# Fitting a nanobody loop to the LtfC beta-sandwich

The target is an LtfC/p132/Gp6 beta-sandwich domain-containing protein, possibly just one domain of it. Its site spans neighbouring strands, a loop and a short helix, and the binder, a nanobody, meets it mainly through CDR3.

Target sequence: MDYTDIGAPQQRIRIWLKRGSPLRFALSPVTLPAGATVTLEAGARSFPATVTADSVSWRIEPADADLIPDRAVVRIRCMFLDDPTTVEPWLKGVVARDD

Starting nanobody: QVQLQESGGGLVQAGGSLRLSCAASGGTSDIDAMAWFRQAPGKAREFAAGIDWDDGDTDYEDSVKGRFTISRDNAKNTMYLQMNSLKPEDTAVYYCAAQEDIDIKNLGLPQLYHYWGKGTQVTVSS

This is the structural model for those sequences.
Amino acid sequence: MDYTDIGAPQQRIRIWLKRGSPLRFALSPVTLPAGATVTLEAGARSFPATVTADSVSWRIEPADADLIPDRAVVRIRCMFLDDPTTVEPWLKGVVARDD
Amino acid sequence: QVQLQESGGGLVQAGGSLRLSCAASGGTSDIDAMAWFRQAPGKAREFAAGIDWDDGDTDYEDSVKGRFTISRDNAKNTMYLQMNSLKPEDTAVYYCAAQEDIDIKNLGLPQLYHYWGKGTQVTVSS
């Protein structure tokens, strides 16, 4: 049926970027505890996801996406409302530019 | 949007072969990749084989590599899974799945597939 355990096992991704286009995608189904957040880090930049009841998604406009270098390391991580904050790595990968 | 319909499942003896088909309709110009996932009773759904819809690159789960062949027919918007040398452990419901044109790629990550068929049963008897 549906998979809800993204971080096990560790999966590698590739993100394609095109100059002038936004970076857009979603992971679903995904169910998060209340207050949990998800971020995409690419190079020195960090982008929070939009979280819904059953998905996490990103839209990163060209003004930001065009600044991510080719071969930048990508990490997607989930952070939980804990003290101290629990950080769970979900996905790791690399940017490929199609400029 | 995209609708997926599997066919070709059934009962077969160990060592036998089956060919599964998945016909895509609707907004098919948006398809970026397609894959077969399978679920045995009492087990989690697992990746079996995937194909990049643009360049035809393929990926397989280790347990089926060399026995299963995924392919496509662009004219018919149809993906196939040729399953040879079938074993009882291949018994499962096989699901067709599709990714629409998106900026992230991993053929085996089910959360990237947003369109799913209803599944077709494959049963391999010993």
């Amino acid at each position: 049926m549906d998979y809800t355990d993204i971080g096990a096992p560790q999966q590698r991704i590739r993100i394609w970027l095109k100059r002038g286009s936004p970076l857009r995608f979603a992971l679903s189904p995904v169910t998060l505890p209340a207050g949990a957040t998800v971020t995409l880090e690419a190079g020195a930049r960090s982008f929070p996801a939009t979280v819904t009841a059953d998905s996490v998604s990103w839209r990163i406009e060209p003004a930001d996406a065009d600044l991510i270098p080719d071969r930048a390391v990508v990490r997607i991580r989930c952070m939980f409302l804990d003290d101290p904050t629990t950080v769970e790595p979900w996905l790791k990968g690399v940017v490929a530019r199609d400029d | 949007q995209v609708q997926l319909q599997e066919s070709g499942g059934g009962l077969v003896q160990a060592g036998g072969s089956l060919r599964l088909s998945c016909a895509a309709s609707g907004g098919t110009s948006d398809i970026d990749a397609m894959a077969w996932f399978r679920q045995a009773p009492g087990k989690a759904r697992e990746f079996a084989a995937g194909i990049d819809w643009d360049d035809g690159d393929t990926d397989y789960e280790d347990s089926v590599k060399g026995r299963f062949t995924i392919s496509r027919d662009n004219a018919k918007n149809t993906m196939y899974l040729q399953m040879n040398s079938l074993k009882p452990e291949d018994t499962a419901v096989y699901y067709c799945a599709a990714q629409e044109d998106i900026d992230i790629k991993n053929l085996g990550l089910p959360q990237l597939y947003h369109y799913w068929g209803k599944g077709t049963q494959v049963t391999v008897s010993s």

Numbering runs sequentially along each chain, with no antibody scheme. Every structure and outcome here is computed, and none is measured.

At the start, binder positions 103 to 106 run along the target strand from Q11 to W16, while L109, Q111, L112 and H114 reach target L91, I6, L27 and S28. Each step makes replacements in the binder's parent sequence, the best design so far. They always come in groups, so explanations are inferences.

## D103N/I104V/N106K

Binder D103 pairs backbones with target W16, I104 rests on target I13, I15 and F25, and N106 hydrogen-bonds to target Q11 and R12. Is D103N/I104V/N106K bad news for predicted binding?

No, it's very good news, and this becomes the parent sequence. N103 adds a hydrogen bond to the W16 backbone, V104 keeps I13 and F25, and K106 lies against Q11 and I13. Binder D52 also gains a salt bridge to target R14. Unlike aspartate, asparagine can donate a side-chain hydrogen bond, which may help.

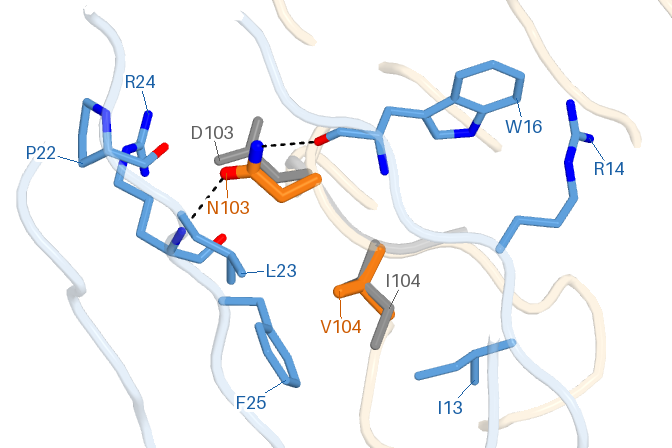
D103N/I104V near target I13, W16 and F25, with old side chains gray, new ones orange and target residues blue. These views use one predicted model apiece and draw its polar contacts as dashes; the text counts only contacts that most of the models share.

## D52W/I102Y/V104D

Binder D52 pairs with target R14, I102 grazes target W16, and V104 sits on target I13 and F25. Does modelled binding drop with D52W/I102Y/V104D?

Yes, steeply, and no reliable pose emerges. Putting a charge against hydrophobic residues while removing a salt bridge is a plausible cause.

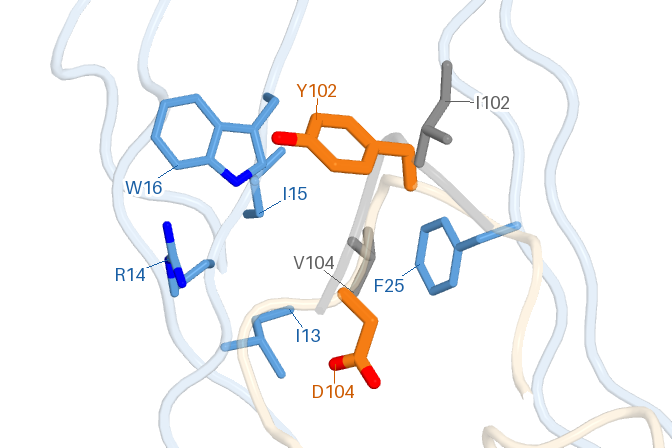
I102Y/V104D laid onto the parent's pose, near target I13, W16 and F25.

## I102Y/N103L/Q111V

Binder I102 hardly meets the target, N103 bonds to the backbone of target W16 and R24, and Q111 lies along target M1, I6, L27 and S28. If we make I102Y/N103L/Q111V, do we lose predicted affinity?

Yes, a great deal, and the binding arrangement is uncertain. Leucine cannot make asparagine's side-chain hydrogen bonds, and valine may be too short to span glutamine's surface.

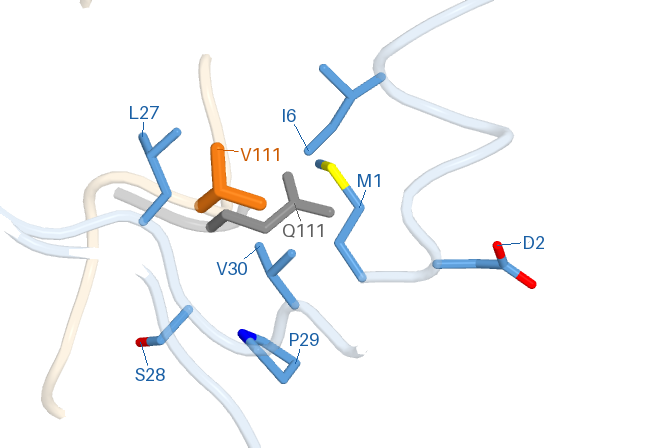
Q111V near target I6, L27 and S28.

## K105N/G108D/P110I/L112I

Binder K105 pairs backbones with target R14, G108 brushes target Q11, P110 touches target M1, and L112 rests on target L27. What does K105N/G108D/P110I/L112I do to computed binding?

It suffers badly, with no dependable pose. Glycine and proline have unusual backbone preferences, so replacing both might reshape the loop.

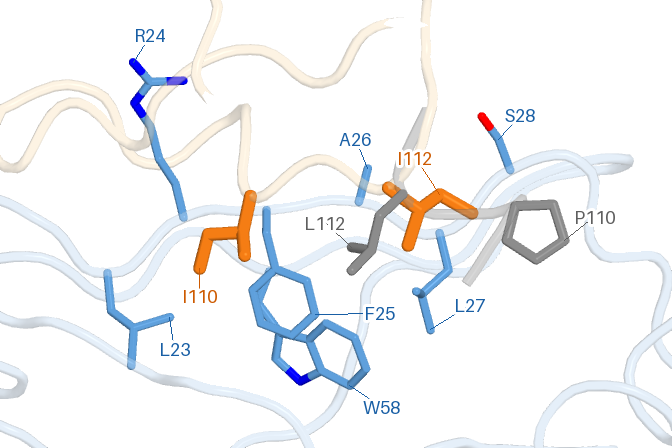
P110I/L112I laid onto the parent's pose, near target F25, L27 and S28.

## I102V/Q111R/L112I

Binder I102 skims target W16, Q111 pairs backbones with target S28, and L112 contacts target L27. Is I102V/Q111R/L112I predicted to improve on the parent sequence?

No, it is a long way backward. R111 gains a salt bridge to target D5, but I112 shifts to target F25. Binder D52 loses its bridge, and binder H114 its bond to target A26. The new charge pair apparently cannot make up for the rearrangement.

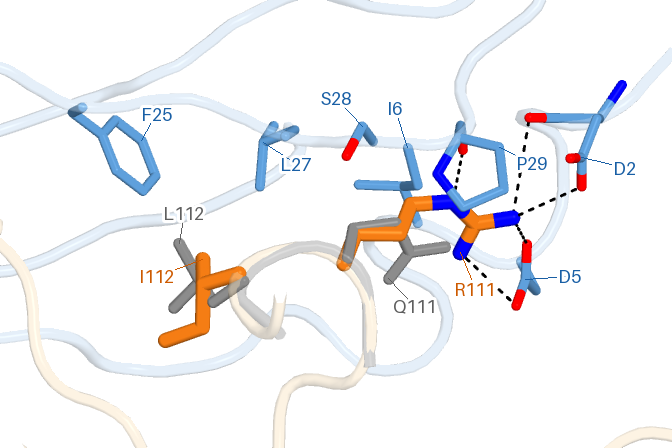
Q111R/L112I near target D5, F25 and L27.

## N103I/P110A/L112K

Binder N103 sits between target W16 and R24, P110 meets target M1, and L112 covers target L27. Is N103I/P110A/L112K bad news for expected binding?

Yes, very bad, and the model cannot place the binder with confidence. Isoleucine offers nothing polar to the nearby backbone, while lysine brings charge to a greasy contact.

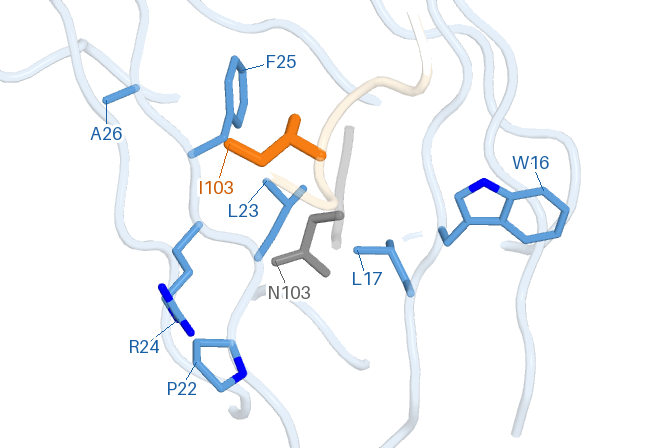
N103I laid onto the parent's pose, near target W16, L23 and R24.

## N103G/K106N/H114L

Binder N103 touches target W16, L23 and R24, K106 lies on target Q11 and I13, and H114 bonds to target A26. Does predicted binding fall with N103G/K106N/H114L?

Yes, it falls. G103 keeps only the backbone pairing with W16, N106 trades its packing for a bond to the target R12 backbone, and L114 has no stable partner. The interface thins in several places, and any of them could matter.

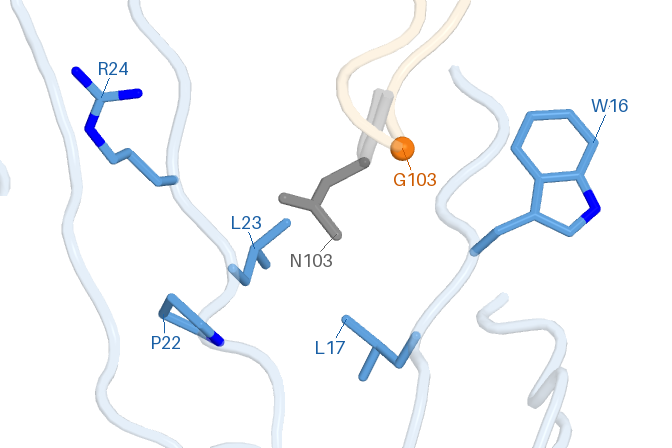
N103G near target W16, L23 and R24.

## N103V/V104S/L112R

Binder N103 bonds to target W16 and R24, V104 touches target I13 and F25, and L112 leans on target L27. Does N103V/V104S/L112R cost predicted affinity?

Yes, heavily, leaving no trustworthy pose. Two hydrophobic contacts turn polar while a polar one turns hydrophobic, a likely mismatch at each position.

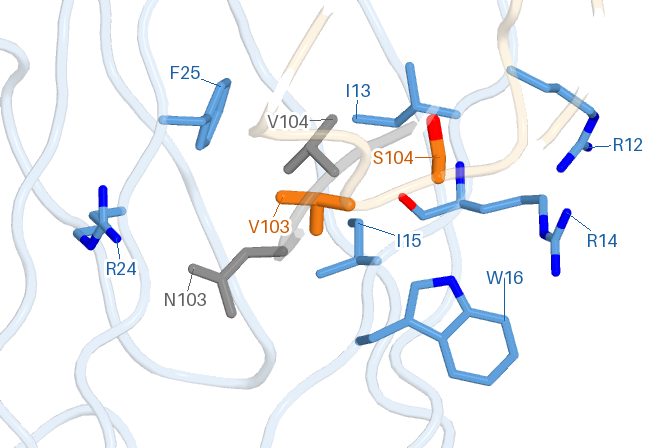
N103V/V104S laid onto the parent's pose, near target I13, W16 and F25.

## I102V/L109F/Q111W

Binder I102 only skirts target W16, L109 rests on target L91, and Q111 stretches across target I6, L27 and S28. How does I102V/L109F/Q111W affect modelled binding?

It improves, and the variant becomes the parent sequence. V102 settles on target R24 and F25, and F109 adds target Q11. W111 keeps the S28 backbone pairing and reaches target D5 and P29. The extra packing may outweigh the loss of the bonds from binder D52 and K105 to target R14.

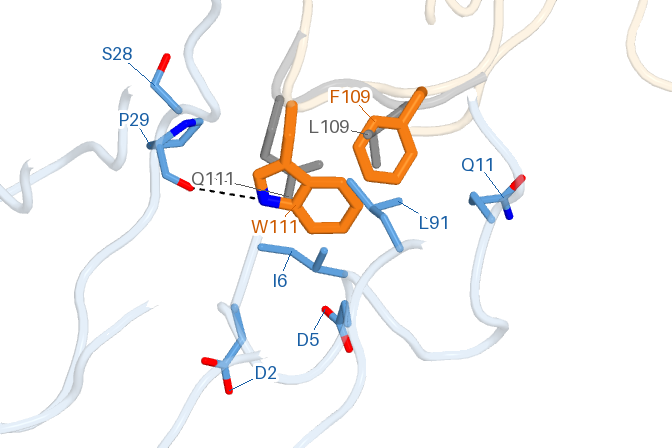
L109F/Q111W near target I6, Q11, P29 and L91.

## V102Y/F109R/H114V

Binder V102 lies on target R24 and F25, F109 on target Q11 and L91, and H114 bonds to target A26 and S28. Is V102Y/F109R/H114V expected to beat the parent sequence?

No, it falls far behind, with no convincing pose. Tyrosine may crowd its neighbours, arginine is a poor partner for L91, and valine lacks histidine's hydrogen-bonding ring.

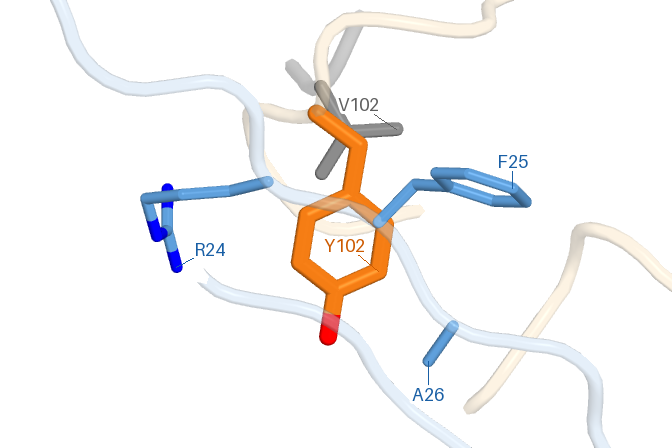
V102Y near target R24, F25 and A26.

## V102R/V104A/F109V

Binder V102 touches target R24 and F25, V104 target I13, I15 and F25, and F109 target Q11 and L91. Is V102R/V104A/F109V bad news for computed binding?

Yes, severely so, and the complex is poorly defined. Arginine could repel R24, while the smaller side chains probably leave hydrophobic surface uncovered.

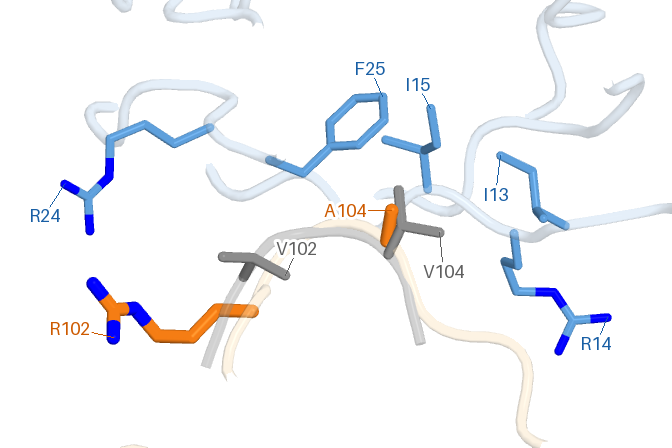
V102R/V104A near target I13, R24 and F25.

## N103G/F109L/P110L/W111Q

Binder N103 bonds to target W16 and R24, F109 covers target Q11 and L91, and P110 and W111 both touch target M1, with W111 extending to S28 and P29. Does predicted binding drop with N103G/F109L/P110L/W111Q?

No, it climbs, giving a new parent sequence. G103 keeps the W16 backbone pairing, L109 keeps L91, and L110 and Q111 both lie against P29. Binder D52 and K105 regain target R14, and binder D32 meets target W16. N103G was also part of an earlier loss, so its value may depend on context. Here, glycine and the removal of proline might let the loop reseat.

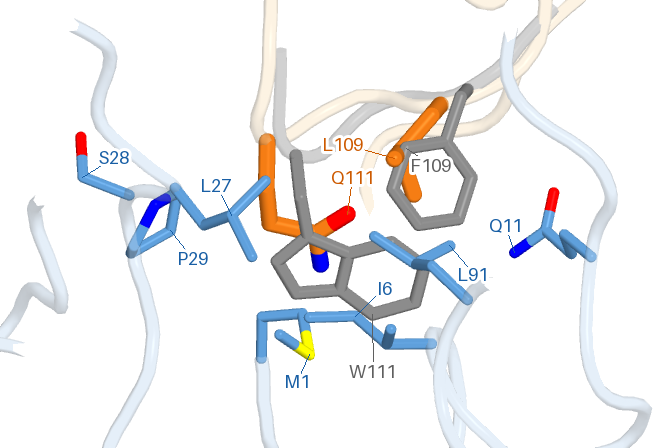
F109L/W111Q near target I6, S28, P29 and L91.

## D52H/D101S/L110P

Binder D52 forms its bridge to target R14, D101 grazes target W16, and L110 rests on target P29. If we make D52H/D101S/L110P, do we lose predicted affinity?

Yes, affinity falls. H52 has no lasting contact, and S101 and P110 only brush the target. Binder V102 slides from target F25 to P22 and R24. Losing the bridge and the P29 packing could both contribute.

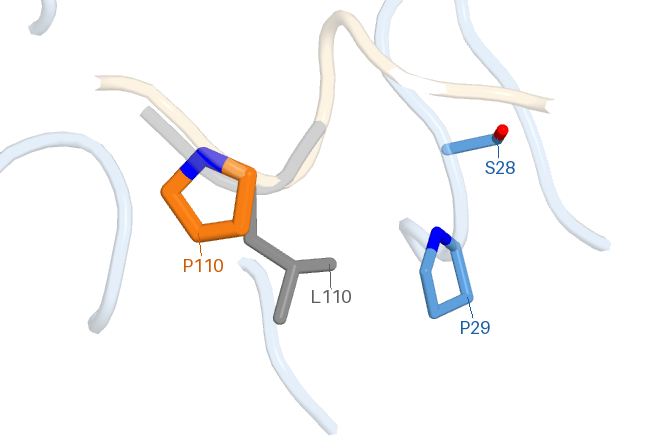
L110P near target S28 and P29.

## D52N/D101S/V102I/K106S

Binder D52 pairs with target R14, D101 skims target W16, V102 touches target F25, and K106 meets target R12 and I13. What is the computed effect of D52N/D101S/V102I/K106S?

Binding suffers greatly. I102 and S106 preserve their contacts, but N52 and S101 find no stable partner, and binder D32 leaves W16. Removing two negative charges may hurt near this arginine-rich surface, although the salt bridge itself was absent from an earlier improved design.

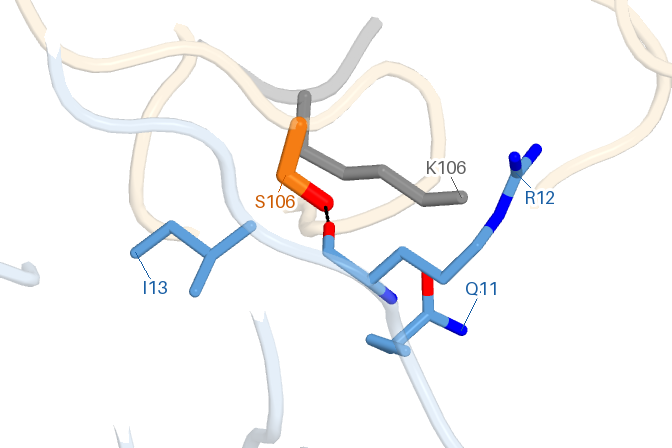
K106S near target Q11, R12 and I13.

## D32E/D101E/V104L

Binder D32 rests on target W16, D101 just reaches it, and V104 sits on target I13 and F25. Is D32E/D101E/V104L a predicted improvement?

No, it is much worse. Neither glutamate holds a contact, while L104 adds target I15. All three side chains grow, which may disturb the fit, but the contacts do not explain so large a loss.

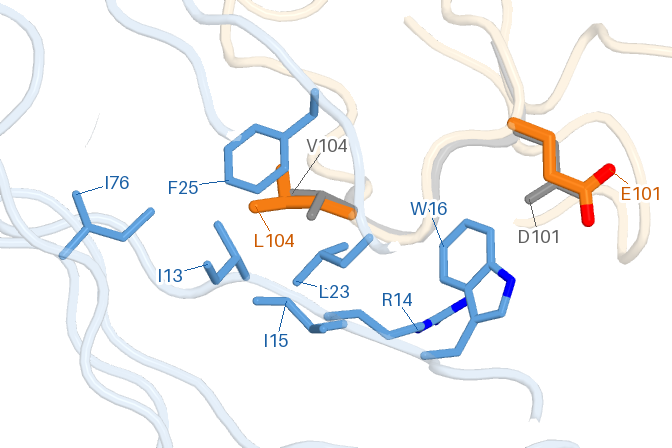
D101E/V104L near target I13, I15, W16 and F25.

## D101L/L109S/Q111R

Binder D101 lightly touches target W16, L109 covers target L91, and Q111 runs along target I6, L27, S28 and P29. Is D101L/L109S/Q111R bad news for modelled binding?

Yes, very bad, and no pose is well supported. Serine probably leaves L91 exposed, and arginine at 111 again accompanies a large loss.

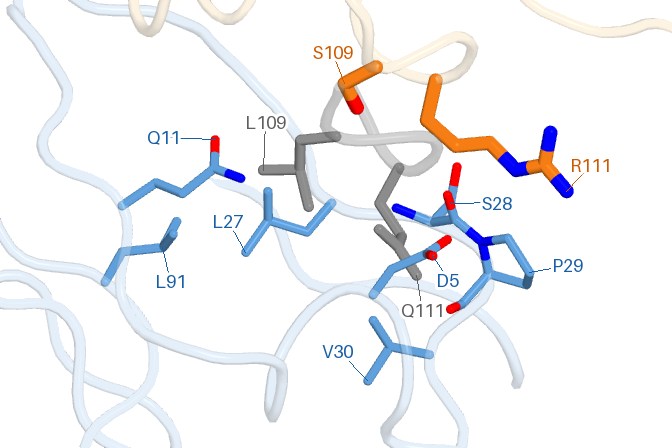
L109S/Q111R near target D5, S28 and L91.

## What this target wants

The best design comes from the N103G/F109L/P110L/W111Q step. It differs from the start by I102V/D103G/I104V/N106K/P110L and is predicted to bind far better, with a confidently modelled interface.

Final nanobody: QVQLQESGGGLVQAGGSLRLSCAASGGTSDIDAMAWFRQAPGKAREFAAGIDWDDGDTDYEDSVKGRFTISRDNAKNTMYLQMNSLKPEDTAVYYCAAQEDVGVKKLGLLQLYHYWGKGTQVTVSS

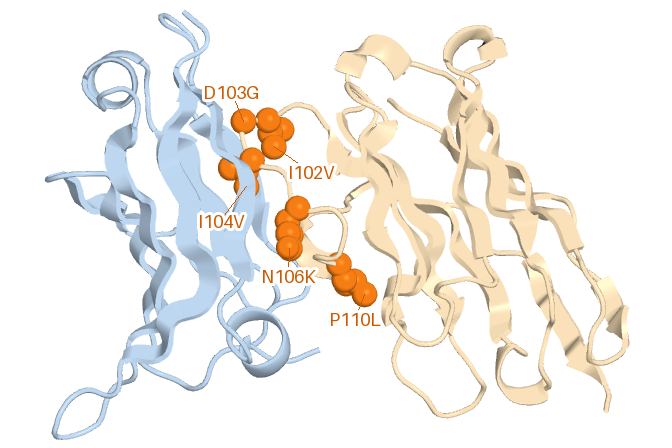
The whole final complex, with the target pale blue, the binder pale orange and side chains that differ from the start as orange spheres.

The predictions favor a CDR3 that pairs its backbone with the target's: binder 103 with W16, 105 with R14 and 111 with S28. Glycine or asparagine can serve at 103, and glutamine or tryptophan at 111.

They also favor modest hydrophobic side chains on the target's nonpolar surface: binder V102 on F25, V104 on I13 and F25, L110 on P29 and L112 on L27, with leucine or phenylalanine at 109 on L91. Around this core, the best design has binder K106 along target R12 and I13, D52 opposite R14, D32 against W16 and H114 at A26.

They disfavor variants with tyrosine or arginine at binder 102, leucine, isoleucine or valine at 103, arginine at 111, or charged, polar or undersized side chains at 104 and 109. Every variant replacing D52, D101, L112 or H114 also fares worse. None of these replacements is tested alone, so the predictions speak most firmly for the combination: paired backbones held alongside close hydrophobic packing.